# Fitting a nanobody to the helical face of a DUF86 protein

A helical surface that mixes polar and nonpolar side chains poses an awkward chemical problem. Its glutamates and glutamines give up hydrogen bonds to water when a binder covers them, while the leucines and valines between them offer nonpolar contact only to side chains of suitable shape. The target here, a bacterial DUF86 domain-containing protein, presented such a surface to a nanobody (VHH).

Target sequence: MKPETAKRLLDAERACQELQTFTVNTEKSAYLADRGLMLIVQKLIEIVGEALRQAEITDPKLSDSIPDLRQIIGTRNRTIHLYAEVDYTLLWDIVQSEIPMLQVRIQELLKHAPEP

Starting nanobody sequence: QVQLVESGGGSVQAGGSLRLSCAASGYTRFLYVLGWFRQAPGKEREGVAALLKINGKTYYADSVKGRFTVSLDNAKNTVYLQMNSLKPEDTALYYCAAGNIYRNGLLKPENYQYWGQGTQVTVSA

Modelled complex:
């Protein structure tokens, strides 16, 4: 794995970790009532998608190792292009259903990085 | 490979105290949550306490709040469970667990990827 690819994967893993930390023991209704938390989740999803986009540029074979890579990048693009009309319910569902699986996959890829 | 080794179990009379230890070793780069679980004979394994490494935040089952304290020594990669005011119903095999993710479910055993062998705690009436 190239050092630049590993760096971008680490950025994505860290953002996934922060998403879990900010949403731990949080109900969906409490999230939808907390504008600050919704903005934190939105920003962190954007960071995940951008880090993965940059990692794919340096290693196009990542799509073989992360089956949902293009869908995750596509979600980032929607949140960037939606001014005040961000679908915060969709973002919550992504955090609960997709981010944990992505985080584990990234951690598995990083086990083979140059640093132990 | 992550290894978790518990110690500090034993027998104590009701009202007594014990301190359990769990040393983590191996590939610990992505261990983000540390937890204590217990299983009494004929019962399912239940969560007792959890600690998030990133911010030190702690979580407890209602049955142990105010009596048990989970803490972490980062330098030793060791998590502790201080158990005070012990009751006979605390009698169980106590397990240390670690996870590389922690969704909503910090006290759910299915969210933990690594487990110790357990240490017995017996509380006499």
């Amino acid at each position: 794995m190239k050092p630049e690819t590993a760096k971008r994967l680490l950025d994505a893993e860290r953002a996934c970790q922060e998403l879990q930390t900010f949403t731990v023991n949080t109900e969906k209704s409490a999230y939808l009532a907390d504008r600050g938390l919704m903005l934190i989740v939105q920003k962190l999803i954007e960071i995940v998608g951008e880090a993965l986009r940059q990692a794919e540029i340096t290693d196009p074979k990542l799509s073989d190792s992360i089956p949902d890579l293009r869908q995750i990048i596509g979600t980032r693009n929607r949140t960037i292009h939606l001014y005040a009309e961000v679908d915060y319910t969709l973002l919550w569902d992504i955090v609960q259903s997709e981010i944990p699986m992505l985080q584990v996959r990234i951690q598995e890829l990083l086990k083979h990085a140059p640093e132990p | 490979q992550v290894q978790l080794v518990e110690s500090g179990g034993g027998s104590v009379q009701a009202g007594g105290s014990l301190r359990l230890s769990c040393a983590a070793s191996g590939y610990t780069r992505f261990l983000y949550v540390l937890g204590w679980f217990r299983q009494a004979p004929g019962k399912e394994r239940e969560g007792v306490a959890a600690l998030l490494k990133i911010n030190g935040k702690t979580y407890y089952a209602d049955s142990v709040k105010g009596r048990f304290t989970v803490s972490l020594d980062n330098a030793k990669n060791t998590v502790y469970l201080q158990m005070n005011s012990l009751k006979p119903e605390d009698t169980a095999l106590y397990y240390c667990a670690a996870g590389n993710i922690y969704r909503n479910g910090l006290l759910k055993p299915e969210n933990y990827q690594y487990w110790g062998q357990g240490t017995q705690v017996t509380v006499s009436a």

All structures and binding outcomes described here were predicted computationally, not measured. A script chose the mutations, and each mutant was built from and compared with the current lead, the best design up to that point. Residues are numbered sequentially along each chain, not by an antibody scheme. Every mutation was in the nanobody, whose binding loops are called CDR1, CDR2 and CDR3.

## Tyr102Val

Tyr102Val, in CDR3, was expected to enhance affinity. The tyrosine had lain across target Gln17, Gln20, Thr21 and Val24, with hydrogen bonds to the glutamines and the threonine. Valine kept only the packing against Gln20 and Val24. Elsewhere, binder Phe30 gained contact with target Leu10, and binder Tyr59 eased away from target Asn25.

A compact side chain may have let the nanobody settle more comfortably, outweighing the lost hydrogen bonds. This mutant became the current lead.

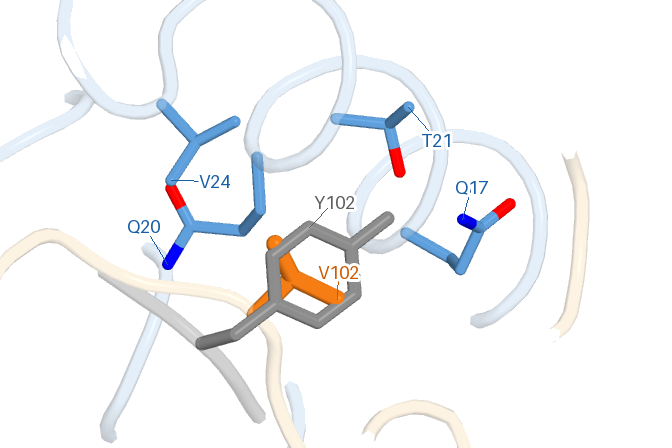
Tyr102Val is shown with the old side chain in gray, the new one in orange, and target Gln17, Gln20, Thr21 and Val24 in blue. The close-ups each come from a single predicted structure, whose polar contacts are dashed; the text follows the consensus of the predictions, so the two can differ.

## Tyr32Arg, Gly99Asn and Val102Tyr

Combining Tyr32Arg, Gly99Asn and Val102Tyr gave a predicted loss of affinity. In CDR1, Tyr32 had hydrogen-bonded to target Glu13 and rested against it and Gln17. Arginine formed a salt bridge with Glu13 and a hydrogen bond to Gln17. Binder position 99 made no steady contact before or after, and the restored Tyr102 lay against target Gln17 and Thr21.

Undoing the earlier valine mutation may explain the loss, although the three effects were not separated. The current lead was kept.

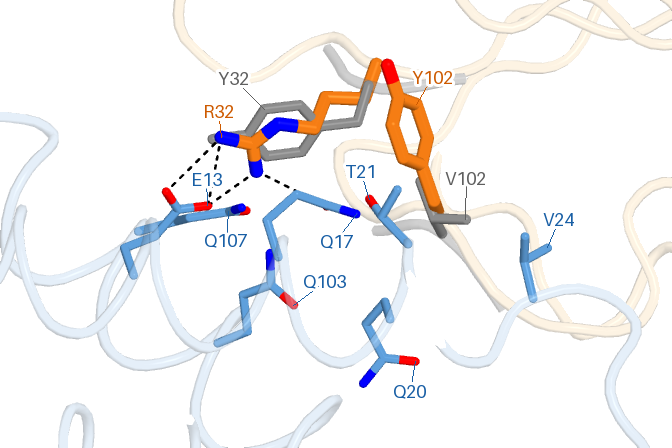
Tyr32Arg and Val102Tyr appear among target residues including Glu13, Gln17, Gln20, Thr21 and Val24.

## Asn100Leu, Arg103Asn and Asn104Phe

A large predicted loss followed the CDR3 mutations Asn100Leu, Arg103Asn and Asn104Phe. In the current lead, binder Asn100 hydrogen-bonded to target Gln107, and binder Asn104 to the backbone of target Asn25. Binder Arg103 only grazed the surface.

The mutant could not be placed reliably on the target, so its contacts were unknown. Replacing hydrogen-bonding asparagines with nonpolar side chains was a plausible cause, but no single mutation could be blamed.

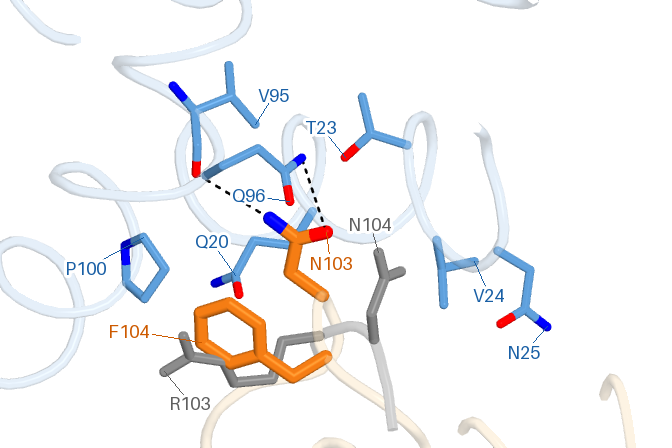
Arg103Asn and Asn104Phe are drawn near target Val24, Asn25 and Pro100.

## Phe30Val

Phe30Val was expected to reduce affinity sharply. This CDR1 phenylalanine had spanned target Leu10, Glu13, Gln107 and Leu110, whereas valine reached only Gln107. Binder Ile101 also lost its packing against target Pro100 and Val104.

Valine was nonpolar but apparently too short to bridge this patch, and the change in CDR3 suggested that the ring helped to seat more than its own loop.

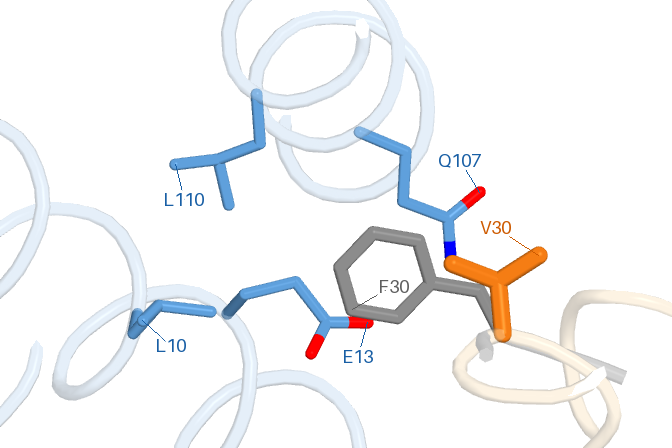
Phe30Val is shown against target Leu10, Glu13, Gln107 and Leu110.

## Tyr32His, Asn100Thr and Ile101Leu

Together, Tyr32His, Asn100Thr and Ile101Leu produced a predicted gain. Histidine preserved the hydrogen bond to target Glu13 and the contact with Gln17 using a smaller ring. Threonine retained the backbone hydrogen bond to target Gln107 but gave up asparagine's other contacts there. Leucine stayed against target Gln103 and Val104 while leaving Pro100, and binder Arg29 picked up target Leu10.

The contacts did not clearly explain the gain, and the credit belonged to the set. All three mutations joined Val102 in the current lead.

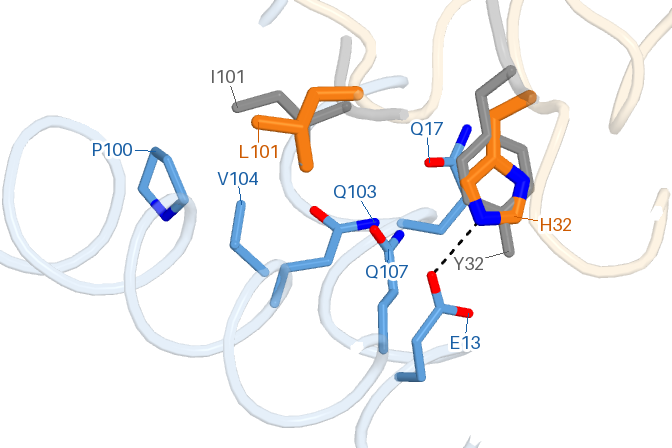
Tyr32His and Ile101Leu appear with target Glu13, Gln17, Pro100, Gln103, Val104 and Gln107.

## Ile54Arg, Tyr59Ile and Asn104Thr

The mutant carrying Ile54Arg, Tyr59Ile and Asn104Thr showed a predicted loss. In CDR2, Ile54 had rested on target Thr21. Arginine instead lay along target Gln17 and Glu18, forming a salt bridge with the latter. Binder position 59 remained marginal, and Thr104 kept the hydrogen bond to the backbone of target Asn25.

The contacts revealed no obvious culprit. Surface salt bridges often yield little because water already solvates both charges well, which may be why this one did not rescue the combination.

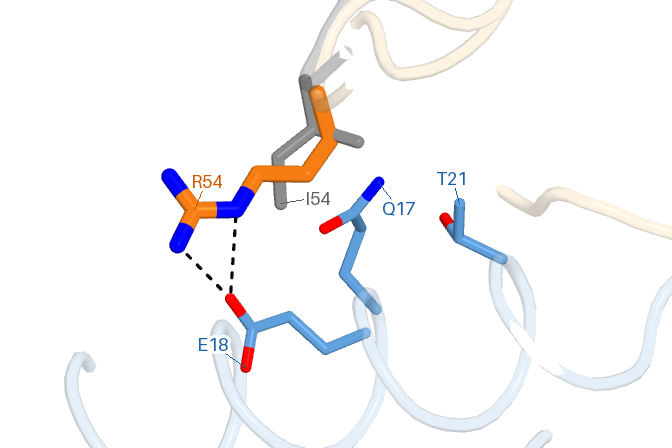
Ile54Arg is drawn beside target Gln17, Glu18 and Thr21.

## Val102Gln

For Val102Gln, the predicted loss was large. Glutamine kept valine's contacts with target Gln20 and Val24, added packing against Thr21, and hydrogen-bonded to Gln17, Thr21 and the backbone of Gln20.

This resembled the starting tyrosine, which had also made more contacts than valine yet fared worse. The new bonds may not have repaid the cost of stripping water from a longer, polar side chain and holding it still.

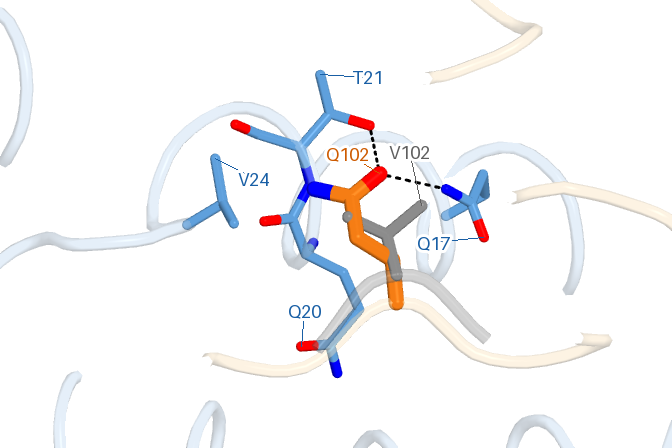
Val102Gln is shown with target Gln17, Gln20, Thr21 and Val24.

## Phe30Leu

Phe30Leu was expected to reduce affinity. Leucine maintained contact with target Glu13, Gln107 and Leu110 but, unlike phenylalanine, did not reach Leu10. The penalty was milder than valine's had been in the earlier lead, consistent with a position that rewarded broad nonpolar coverage.

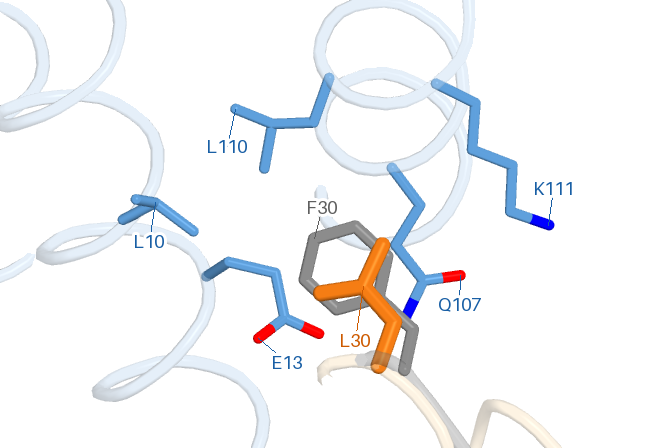
Phe30Leu appears beside target Leu10, Glu13, Gln107, Leu110 and Lys111.

## Phe30Thr, His32Ser and Ile54Ser

Introducing Phe30Thr, His32Ser and Ile54Ser brought a large predicted loss. Binder Thr30 touched target Glu13 and Gln107 but neither leucine, and binder Ser32 kept contact with target Gln17 without bonding to Glu13. Binder Ser54 exchanged packing for a hydrogen bond to target Thr21.

New contacts from binder Leu52 to target Thr21 and from binder Thr100 to target Gln107 did not compensate. Shrinking the CDR1 side chains was the likely cause, given the earlier results at position 30.

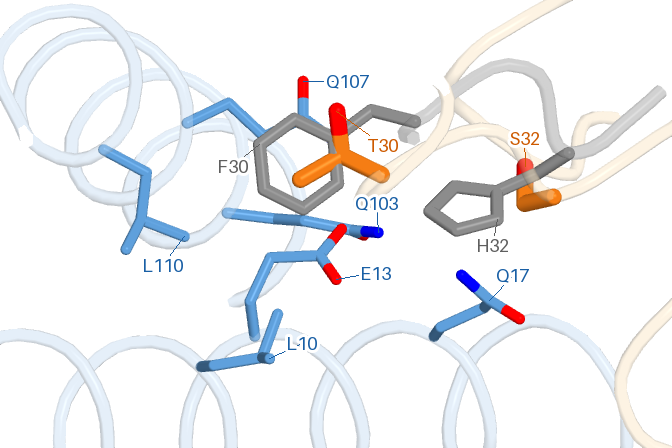
Phe30Thr and His32Ser are drawn with target Leu10, Glu13, Gln17, Gln103, Gln107 and Leu110.

## His32Phe

His32Phe alone was expected to reduce affinity greatly. Histidine had hydrogen-bonded to target Glu13 and leaned on Gln17, but no trustworthy binding arrangement emerged for the mutant.

Tyrosine and histidine can both donate a hydrogen bond to a carboxylate, and phenylalanine cannot. Because the larger tyrosine had been accommodated earlier, the missing donor was a likelier explanation than ring size.

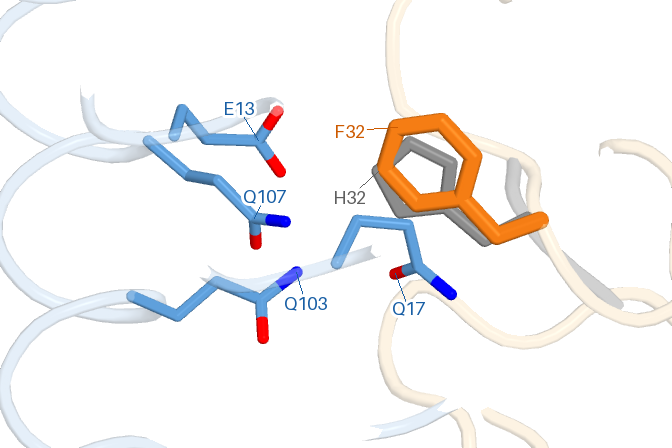
His32Phe is shown near target Glu13, Gln17, Gln103 and Gln107.

## Tyr27Val, Ile54Gln and Val102His

With Tyr27Val, Ile54Gln and Val102His came a steep predicted loss. Valine removed the light contacts of Tyr27 in CDR1, while glutamine touched target Glu18 and hydrogen-bonded to Thr21. Histidine merely brushed target Gln20, giving up the packing that binder Val102 had made there and on Val24. Binder Arg29 shifted from target Leu10 to the backbone of Leu110.

The result fitted a preference for compact valine at position 102, though the accompanying mutations could have contributed.

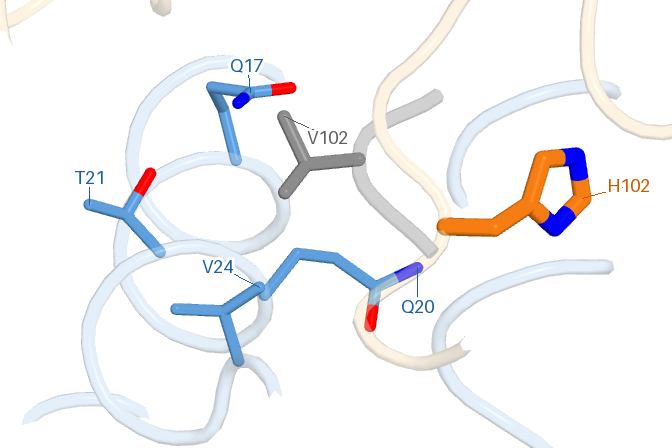
Val102His appears with target Gln17, Gln20, Thr21 and Val24.

## Ile54Tyr

Ile54Tyr left predicted affinity essentially unchanged. Tyrosine kept isoleucine's contact with target Thr21, extended over Gln17 and Glu18, and hydrogen-bonded to Glu18. There was evidently room for a ring, but the added interactions may only have balanced the cost of covering polar groups. The current lead retained Ile54.

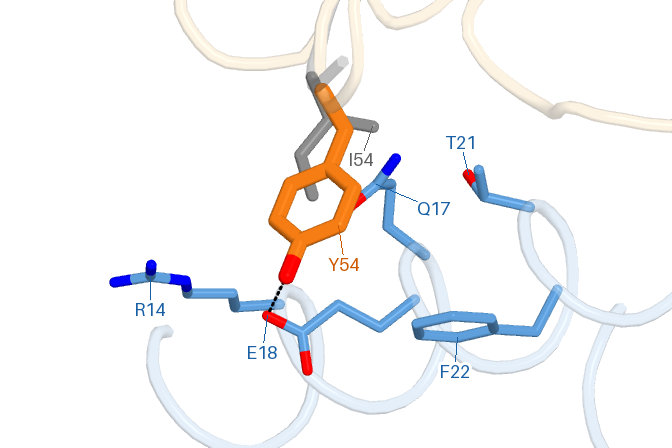
Ile54Tyr is drawn alongside target Arg14, Gln17, Glu18, Thr21 and Phe22.

## Tyr27Arg, Leu52Met and Tyr114Leu

Tyr27Arg, Leu52Met and Tyr114Leu were jointly expected to reduce affinity. All three original side chains had only skimmed the target. Arginine now hydrogen-bonded to the backbone of target Lys111, and methionine, in CDR2, settled against target Thr21. Leucine, in CDR3, lost tyrosine's faint contact with Lys111. Binder Arg29 also gained a bond to the backbone of target Leu110.

These mostly added contacts did not account for the loss.

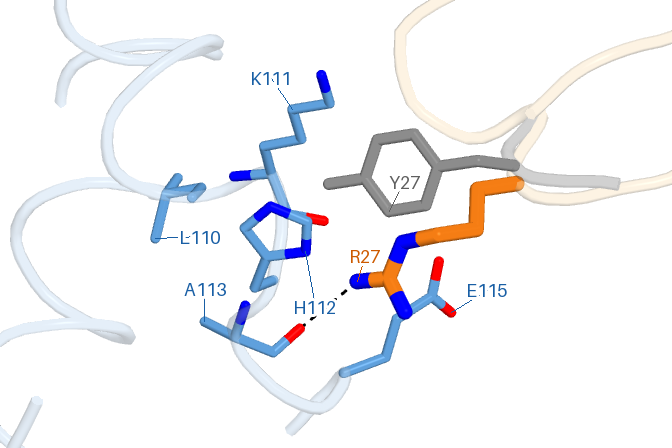
Tyr27Arg is shown near target Leu110, Lys111, His112, Ala113 and Glu115.

## Phe30Thr

On its own, Phe30Thr caused a large predicted loss. Threonine retained target Glu13 and Gln107 but lost Leu10 and Leu110. Binder Arg29 also left Leu10, while binder Thr100 gained a hydrogen bond to Gln107.

A short, polar side chain seemed a poor partner for the target's leucines. This mutation was sufficient for a loss like that of the earlier triple mutant containing it, although that did not show the two serines to be harmless.

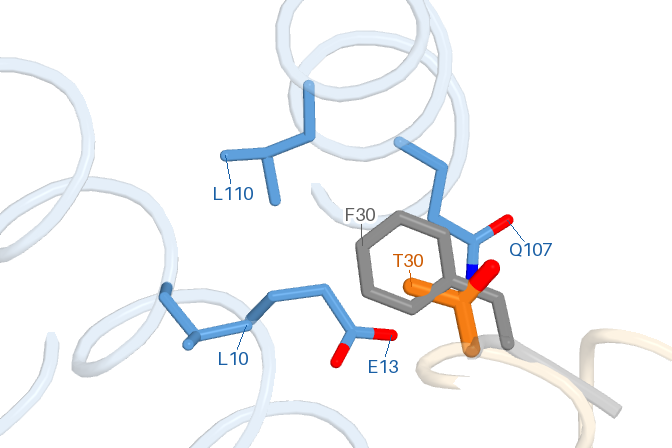
Phe30Thr appears against target Leu10, Glu13, Gln107 and Leu110.

## Tyr27Phe, Leu52Tyr and Leu106Pro

The combination of Tyr27Phe, Leu52Tyr and Leu106Pro was expected to reduce affinity severely. Phenylalanine made firmer contact with target Lys111, and the new tyrosine reached target Val24 where binder Leu52 had only brushed Thr21. In CDR3, Leu106 had rested on Val24, but proline made just a glancing contact with target Asn25.

Proline restricts the backbone and may have reshaped the loop as well as removing nonpolar contact, but it was not tested alone.

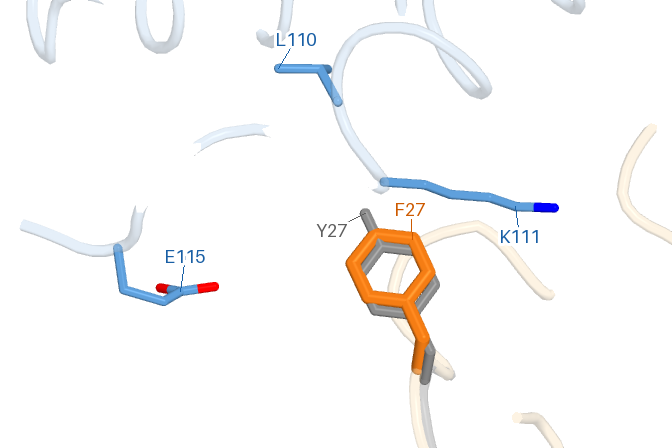
Tyr27Phe is drawn with target Leu110, Lys111 and Glu115.

## The resulting design

The best design carried Tyr102Val together with Tyr32His, Asn100Thr and Ile101Leu. It represented a predicted gain over the starting nanobody, with an interface modelled at moderate confidence.

Final nanobody sequence: QVQLVESGGGSVQAGGSLRLSCAASGYTRFLHVLGWFRQAPGKEREGVAALLKINGKTYYADSVKGRFTVSLDNAKNTVYLQMNSLKPEDTALYYCAAGTLVRNGLLKPENYQYWGQGTQVTVSA

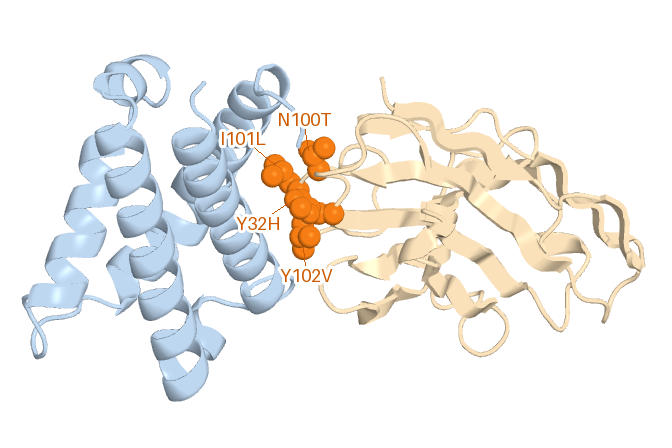
The whole complex is shown with the target in pale blue, the nanobody in pale orange, and the side chains that differ from the start as orange spheres.

## What this target wants from a binder

In CDR1, the predictions favored a broad nonpolar ring at position 30, where phenylalanine reached both Leu10 and Leu110 of the target. At binder position 32 they favored a ring able to donate a hydrogen bond to target Glu13, with histidine in the best design. Binder Arg29 added contact with target Leu10 and a salt bridge to Glu115, though it was never mutated.

In CDR3, the clearest preference was for compact, nonpolar valine at position 102, against target Gln20 and Val24. The best design also placed binder Leu101 on target Gln103 and Val104, and binder Leu106 on target Val24. Small polar residues at binder positions 100 and 104 made backbone-mediated hydrogen bonds with target Gln107 and Asn25. Support for these four choices was weaker, since they were changed only in combinations. In CDR2, position 54 accepted isoleucine or tyrosine about equally.

The predictions argued against shrinking Phe30, removing the donor at position 32, or placing a larger polar side chain at position 102. Overall, they favored close nonpolar fit and a few well-placed hydrogen bonds over the accumulation of extra polar contacts.